# Nanobody mutations against a Mycobacteriales monooxygenase

The target is a monooxygenase from Mycobacteriales: MAIIGSYERHPDLGCEAVVFLDEESDACVQLQRDLPGGPRAAEYCLTTGASAPVYDAVTQWRRVDDRFEFALVPRAARLFGDEVISFDVIAGDDVTVDELAEHVERLLR

The starting nanobody, numbered sequentially along its chain: QVQLVESGGGLVQAGDSLRLSCAASGRTASILVMAWFRQAPGKEREFVAAIDLGDGSTYYADSVRGRFTISKDNAKNTVNLRMNSLKSEDTAIYYCAASNLLLGDKIGLDEAYKYWGQGTQVTVSS

All structures and effects described here come from computational prediction, with no measurement of binding.

## The CDRs around target Q30 and Q32

Design 1 makes T28E+L32P+L102Y in the starting nanobody, the initial parent sequence. In CDR1, T28 hydrogen-bonds to target D26 and L32 grazes target Q30 and T47 to G49. In CDR3, L102 lies against target C45, T47 and P53, with a backbone hydrogen bond to target Q32. The predicted effect is strongly negative, and no reliable pose emerges. Charge repulsion near target D26, a proline-distorted loop or an oversized tyrosine could each be responsible.

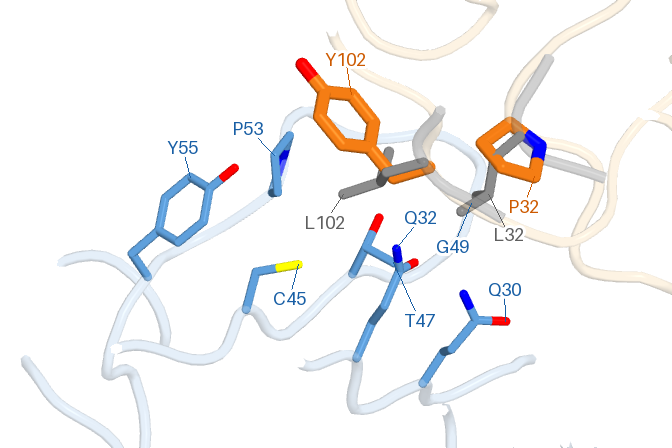
L102Y and L32P near target Q30, Q32, C45, T47 and P53, with old side chains in gray, new ones in orange and target residues in blue. Only one of the repeated predictions is pictured each time, with dashes for its possible hydrogen bonds; a bond that most other predictions lack is treated as absent in the text.

Design 2, L32T+N100Y, changes the lightly engaged L32 along with CDR3's N100, which hydrogen-bonds to target E8 and makes a backbone bond to target Q30. The pair is predicted to impair binding severely. The placement is too uncertain to show new contacts, but a large ring may fit poorly where a small amide sat.

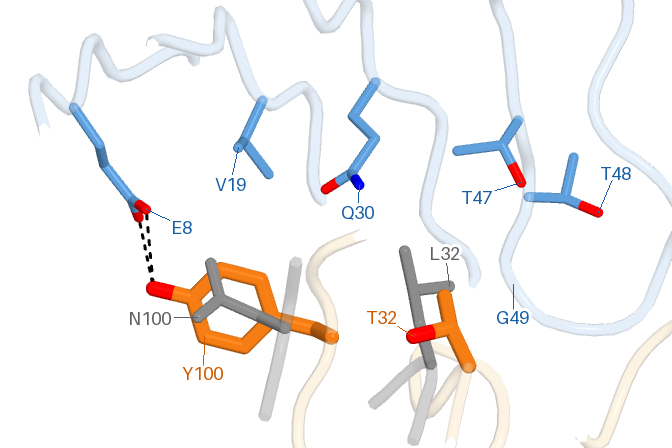
N100Y and L32T with target E8, V19, Q30 and T47.

Design 3 is G54V+L101F+L102T. G54 in CDR2 skims target G49 to A52, L101 nestles against target H10, C15 and Q32, and L102 reaches target P53. The predicted effect is very negative, with no dependable binding mode. Enlarging one leucine while shortening the other may spoil their fit, though the valine could also contribute.

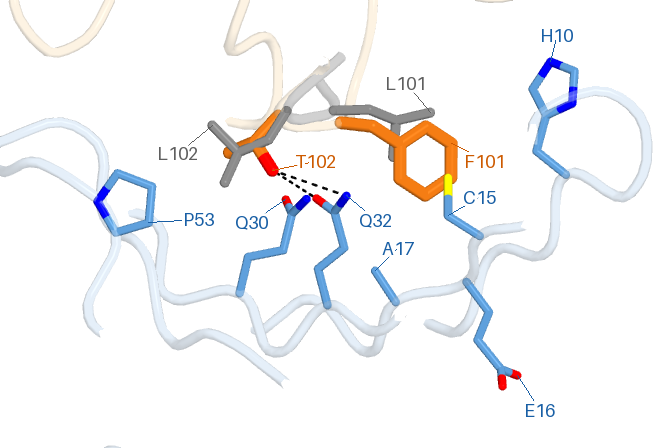
L101F and L102T among target H10, C15, Q32 and P53.

Design 4 carries only N100L, replacing the hydrogen-bond partner of target E8 with a nonpolar residue of similar size. This alone is predicted to impair binding greatly, and the complex becomes uncertain. Leucine cannot donate a side-chain hydrogen bond, so the likely cost is a carboxylate on the target left facing hydrocarbon.

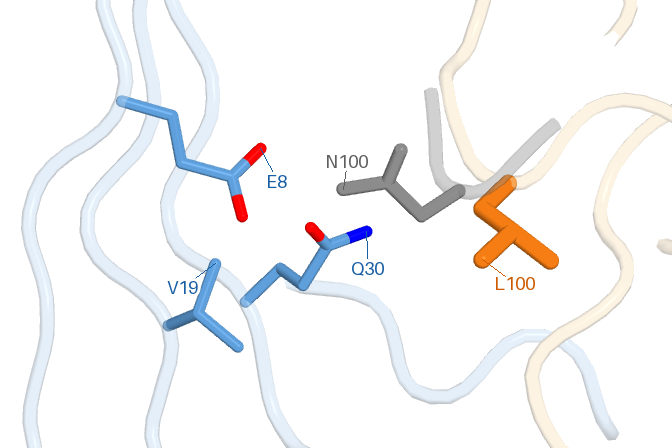
N100L beside target E8, V19 and Q30.

Design 5 combines A29T+L101M+L102I. A29 in CDR1 rests against target D26 and A27, with a backbone bond to D26, and the leucines flank target Q32. The predicted effect is negative, and the pose is unresolved. Both leucine replacements remain hydrophobic, so shape may matter there, unless the fault lies in the larger side chain at 29.

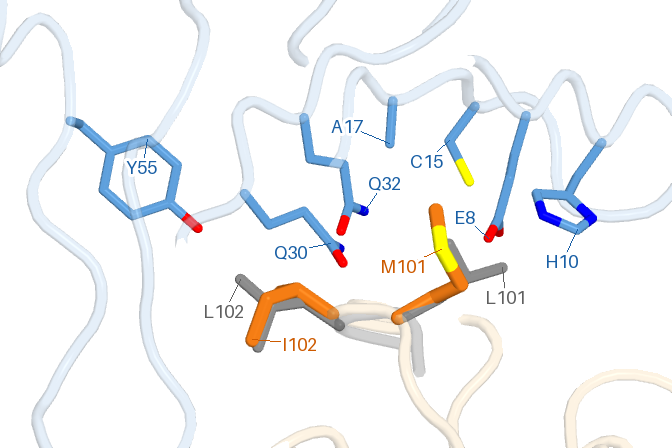
L101M and L102I near target H10, C15, Q32 and Y55.

In design 6, R27Y+L101I, CDR1 gives up an arginine that lies along target L21 and forms a salt bridge with target E23. The leucine facing target H10 and C15 becomes its isomer. A large negative effect is predicted, without a trustworthy pose. Isoleucine branches nearer the backbone and may fit less well, but its effect cannot be separated from the tyrosine's.

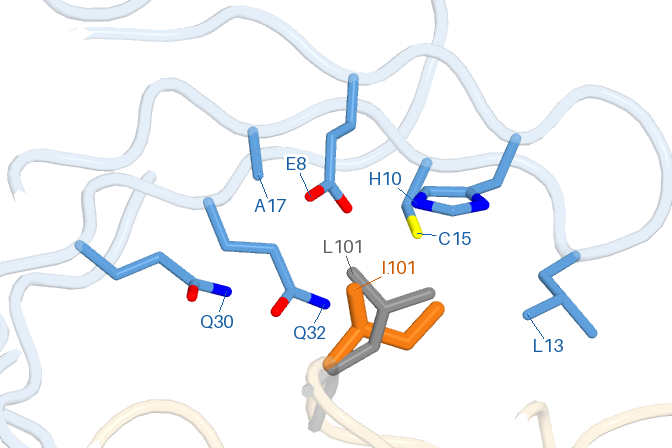
L101I with target H10, C15, A17 and Q32.

Design 7, L53I+A112R, alters a CDR2 leucine that just brushes target G49 and a CDR3 alanine that contacts target L13. It is predicted to impair binding sharply, and the nanobody has no well-defined placement. One possible reason is that a long, charged arginine is a poor neighbor for the target's leucine.

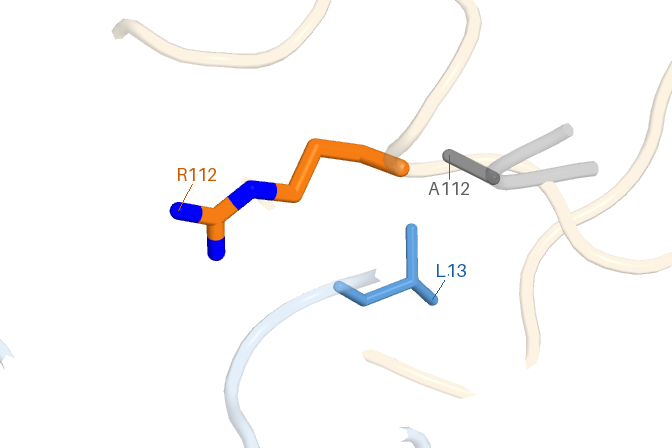
A112R next to target L13.

## The loop contacts from target D26 to L13

Design 8 tests T28H, changing the residue that hydrogen-bonds to target D26. The predicted effect is neutral, and the starting sequence remains the parent. Histidine only grazes target D26, while A29 loses contact with target A27 and L101 with target C15. These particular contacts appear dispensable.

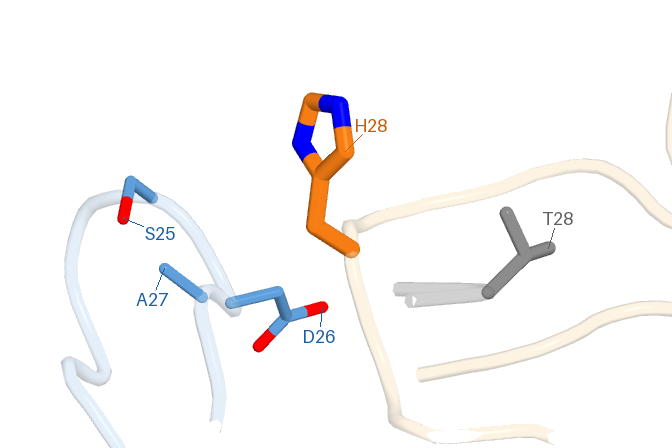
T28H near target S25, D26 and A27, with the old binder laid onto the new pose.

Design 9 pairs L53Y, at the faint contact with target G49, with N100D, at the hydrogen bond to target E8. Together they are predicted to impair binding, and no clear pose results. Aspartate keeps asparagine's shape but trades a donor for a negative charge, which target E8 would probably repel. The tyrosine's share is unknown.

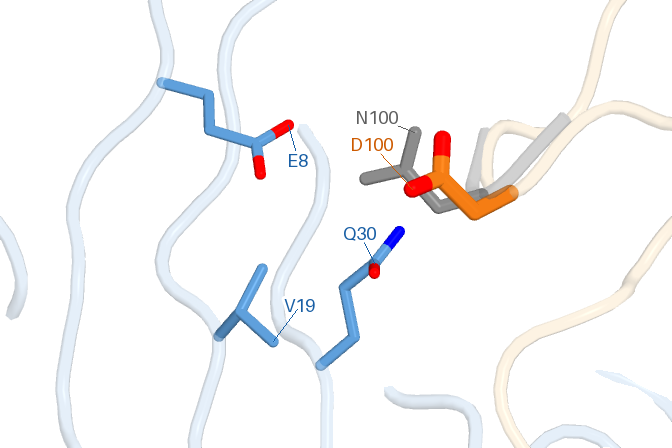
N100D facing target E8, V19 and Q30.

Design 10 is S30A+E111Y. S30 in CDR1 sits against target C28, and E111 in CDR3 only skirts target D12 and L13, both in a helix. The predicted effect is positive, and this becomes the parent sequence. Y111 now leans on target L13, while A30 keeps just a slight contact with target C28. Replacing an acid near target D12 with a ring that covers a leucine plausibly helps, although neither mutation is tested alone.

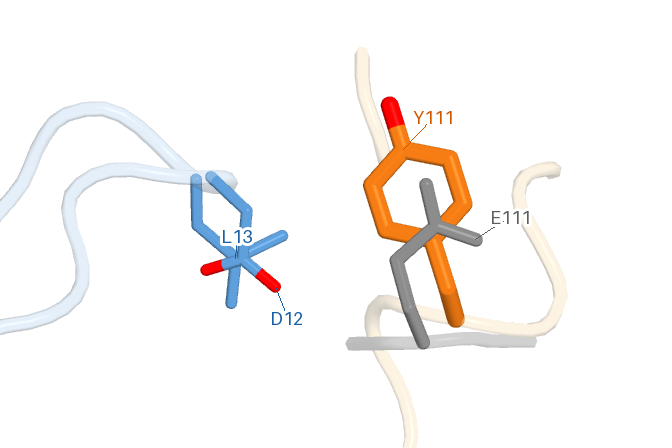
E111Y beside target D12 and L13.

Design 11 adds T28V+L102G+A112F. In the parent sequence, T28 bonds to target D26, L102 contacts target P53 and bonds through its backbone to target Q32, and A112 is in light contact with target L13. The predicted effect is strongly negative, leaving the pose undetermined. Glycine removes a hydrophobic side chain and may loosen CDR3, while phenylalanine may crowd position 112.

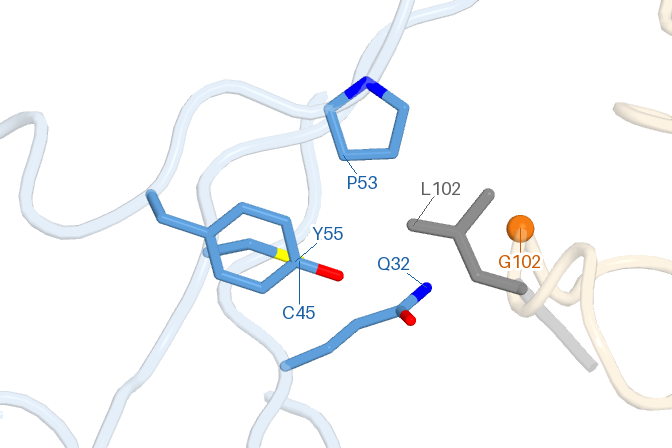
L102G with target Q32, C45, P53 and Y55.

Design 12, L32F+Y111D, replaces a leucine that now rests on target T47 and the tyrosine covering target L13. These mutations are predicted to impair binding substantially, and no credible complex forms. Aspartate puts an acid back near target D12, consistent with the reading of design 10, but phenylalanine could also be too bulky.

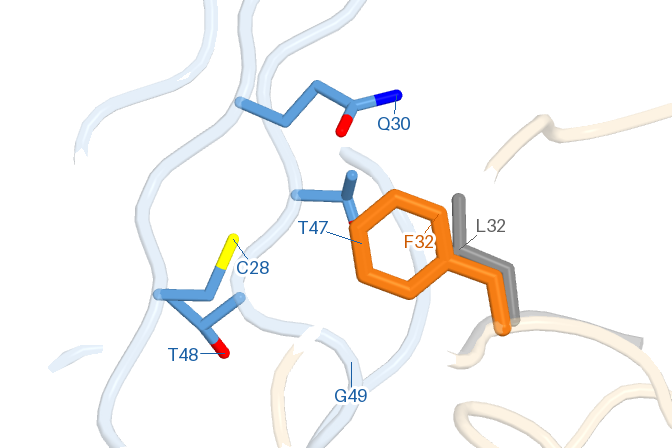
L32F near target C28, Q30, T47 and G49.

Design 13 introduces L32K+G54L+L101S. L32 contacts target T47, G54 passes close to target G49, S51 and A52, and L101 meets target H10, C15 and Q32. The predicted effect is again very negative, with an unreliable pose. Turning two interface leucines into charged or polar residues probably sacrifices nonpolar packing, whatever the change at 54 does.

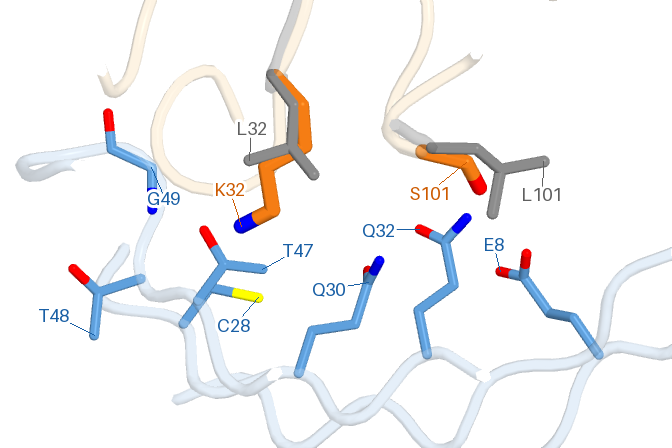
L101S and L32K near target Q30, Q32 and T47, with the variant laid onto the earlier design's pose.

## CDR1 and CDR2 near target L21, C28 and A52

Design 14 makes the single mutation A30R, where alanine hardly reaches target C28. It is predicted to improve binding and becomes the parent sequence, retaining Y111. R30 lies across target V19 and C28, hydrogen-bonds to target Q30 and forms a salt bridge with target E8. Meanwhile R27 loses its salt bridge to target E23, and N100 its bond to target E8. The long side chain seems to outweigh these losses by covering the target's strands and taking over as the acid's partner.

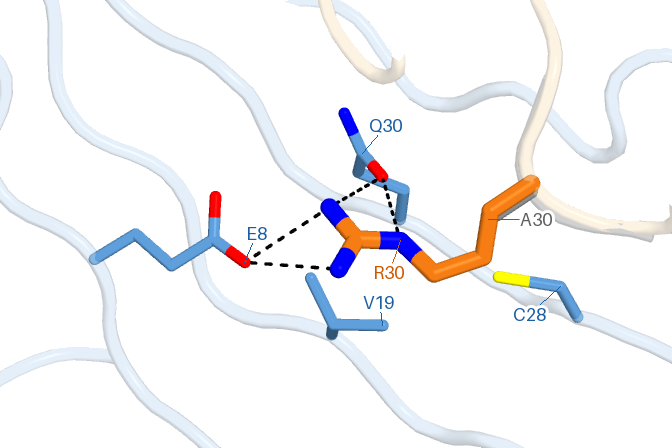
A30R with target E8, V19, C28 and Q30.

Design 15 tries R27N, at an arginine that now has only glancing contact with target L21, E23 and D26. Predicted binding is essentially unchanged, so the parent sequence stays. N27 merely brushes target D26. With its salt bridge already gone, the arginine probably had little left to contribute.

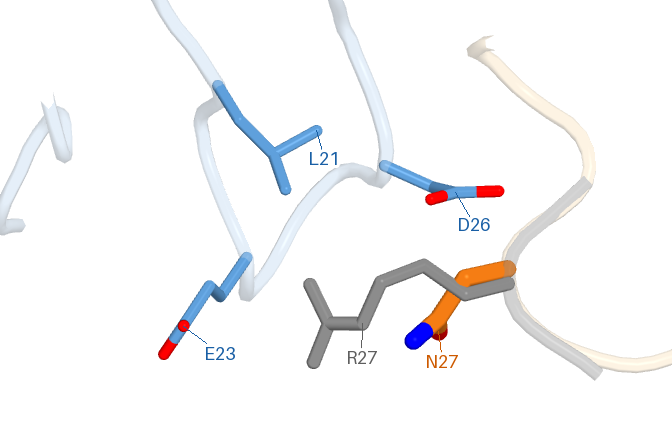
R27N near target L21, E23 and D26.

Design 16 is G26N+A29V+L101T. G26 grazes target D26, A29 sits against target D26 and A27 with a backbone bond to the former, and L101 occupies its site by target H10, C15 and Q32. The set is predicted to impair binding heavily, and its placement is uncertain. Threonine may underfill the leucine's site, or either CDR1 mutation may disturb that loop's approach.

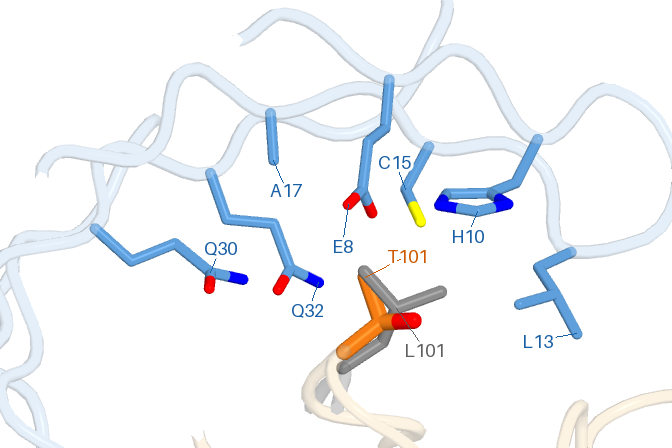
L101T among target H10, C15, A17 and Q32.

Design 17, R30I+D110E, replaces the arginine engaging target E8, V19, C28 and Q30, plus a CDR3 aspartate with no persistent target contact. The predicted effect is negative. I30 contacts target L21, E110 stays unengaged, and both the R27 salt bridge to target E23 and the N100 bond to target E8 return. Losing the arginine's reach may cost something in this setting, but an indirect effect of E110 on CDR3 is also possible.

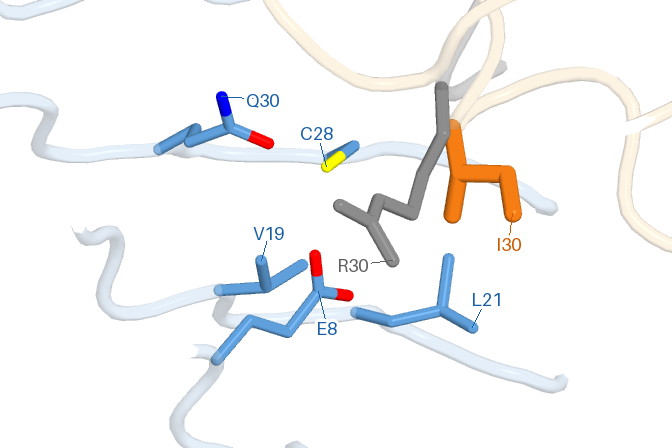
R30I with target E8, V19, L21, C28 and Q30.

Design 18 applies A29G+G54Y. A29 is held against target D26 and A27, while G54 only skims target G49, S51 and A52. This combination is predicted to impair binding. G29 keeps only faint contacts and lacks the backbone bond to target D26. Y54 settles against target A52 and P53, and the binder's D55 loses contact with target A52. A more flexible CDR1 losing its hold is a plausible cause.

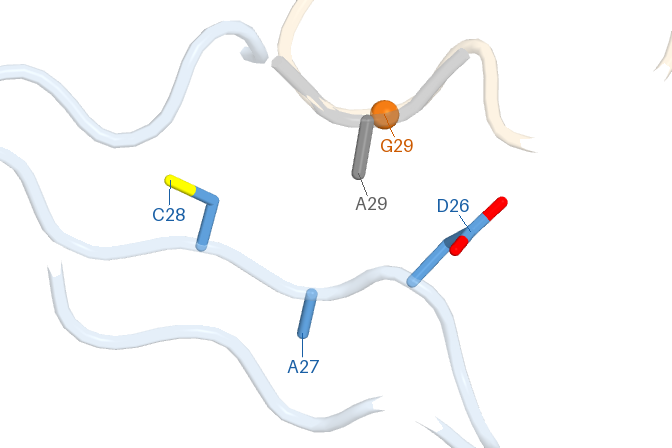
A29G near target D26, A27 and C28.

Design 19 brings together R27N+R30I+G54Y. In the parent sequence, R27 is loosely near target L21, E23 and D26, R30 spans target E8, V19, C28 and Q30, and G54 skims the target loop around A52. The predicted effect is positive, and all three mutations are kept. N27 contacts target L21 and E23 and hydrogen-bonds to the backbone of E23. I30 lies against target L21 and C28, and Y54 covers target S51, A52 and P53, as D55 again loses its contact with A52. N100 gains hydrogen bonds to target E8 and Q30, and L102 regains target C45.

Each of these mutations appeared earlier in a neutral or unfavorable design, so none can take the credit alone. They may work jointly, with CDR1 fitting around target L21 and the tyrosine adding surface while A29 stays in place.

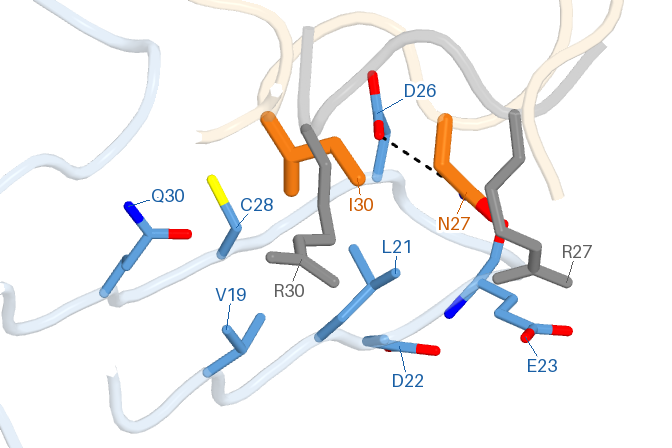
R30I and R27N with target L21, E23, D26 and C28.

## What the target wants from a binder

Design 19 is the best overall, differing from the start by R27N+S30I+G54Y+E111Y. It is predicted to improve binding greatly over the starting nanobody, with moderate confidence in the modelled interface.

Its sequence is: QVQLVESGGGLVQAGDSLRLSCAASGNTAIILVMAWFRQAPGKEREFVAAIDLYDGSTYYADSVRGRFTISKDNAKNTVNLRMNSLKSEDTAIYYCAASNLLLGDKIGLDYAYKYWGQGTQVTVSS

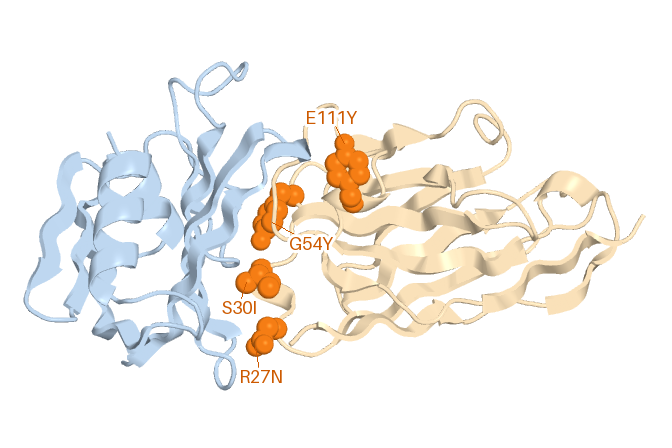
The whole final complex, with the target in pale blue, the binder in pale orange and side chains that differ from the start as orange spheres.

The predictions favor a CDR3 that brings polar and nonpolar groups to the target's strands. Position 100 suits a small hydrogen-bond donor, asparagine, facing target E8 and Q30, and K114 adds a salt bridge to target E8. Leucines are favored at 101, against target H10 and Q32, and at 102, against target C45 and P53 with a backbone bond to target Q32. Every design replacing either leucine fares worse, though always alongside other mutations. The same holds for L32 at target T47.

In CDR1, the predictions favor alanine at 29, preserving the backbone bond to target D26. Position 30 benefits from a larger side chain over target C28: arginine reaching target E8, or isoleucine contacting target L21 when accompanied by N27 and Y54. Position 27 accepts asparagine, and 28 tolerates histidine.

Elsewhere, the favored combination has tyrosines at 54, over target S51 to P53, and at 111, over target D12 and L13. K106 and a small A112 also contact target L13.

The clearest thing to avoid is a nonpolar residue at 100. On less direct evidence, the predictions also disfavor acids facing target E8 or D12, bulky residues at 112, and any change in size at 29.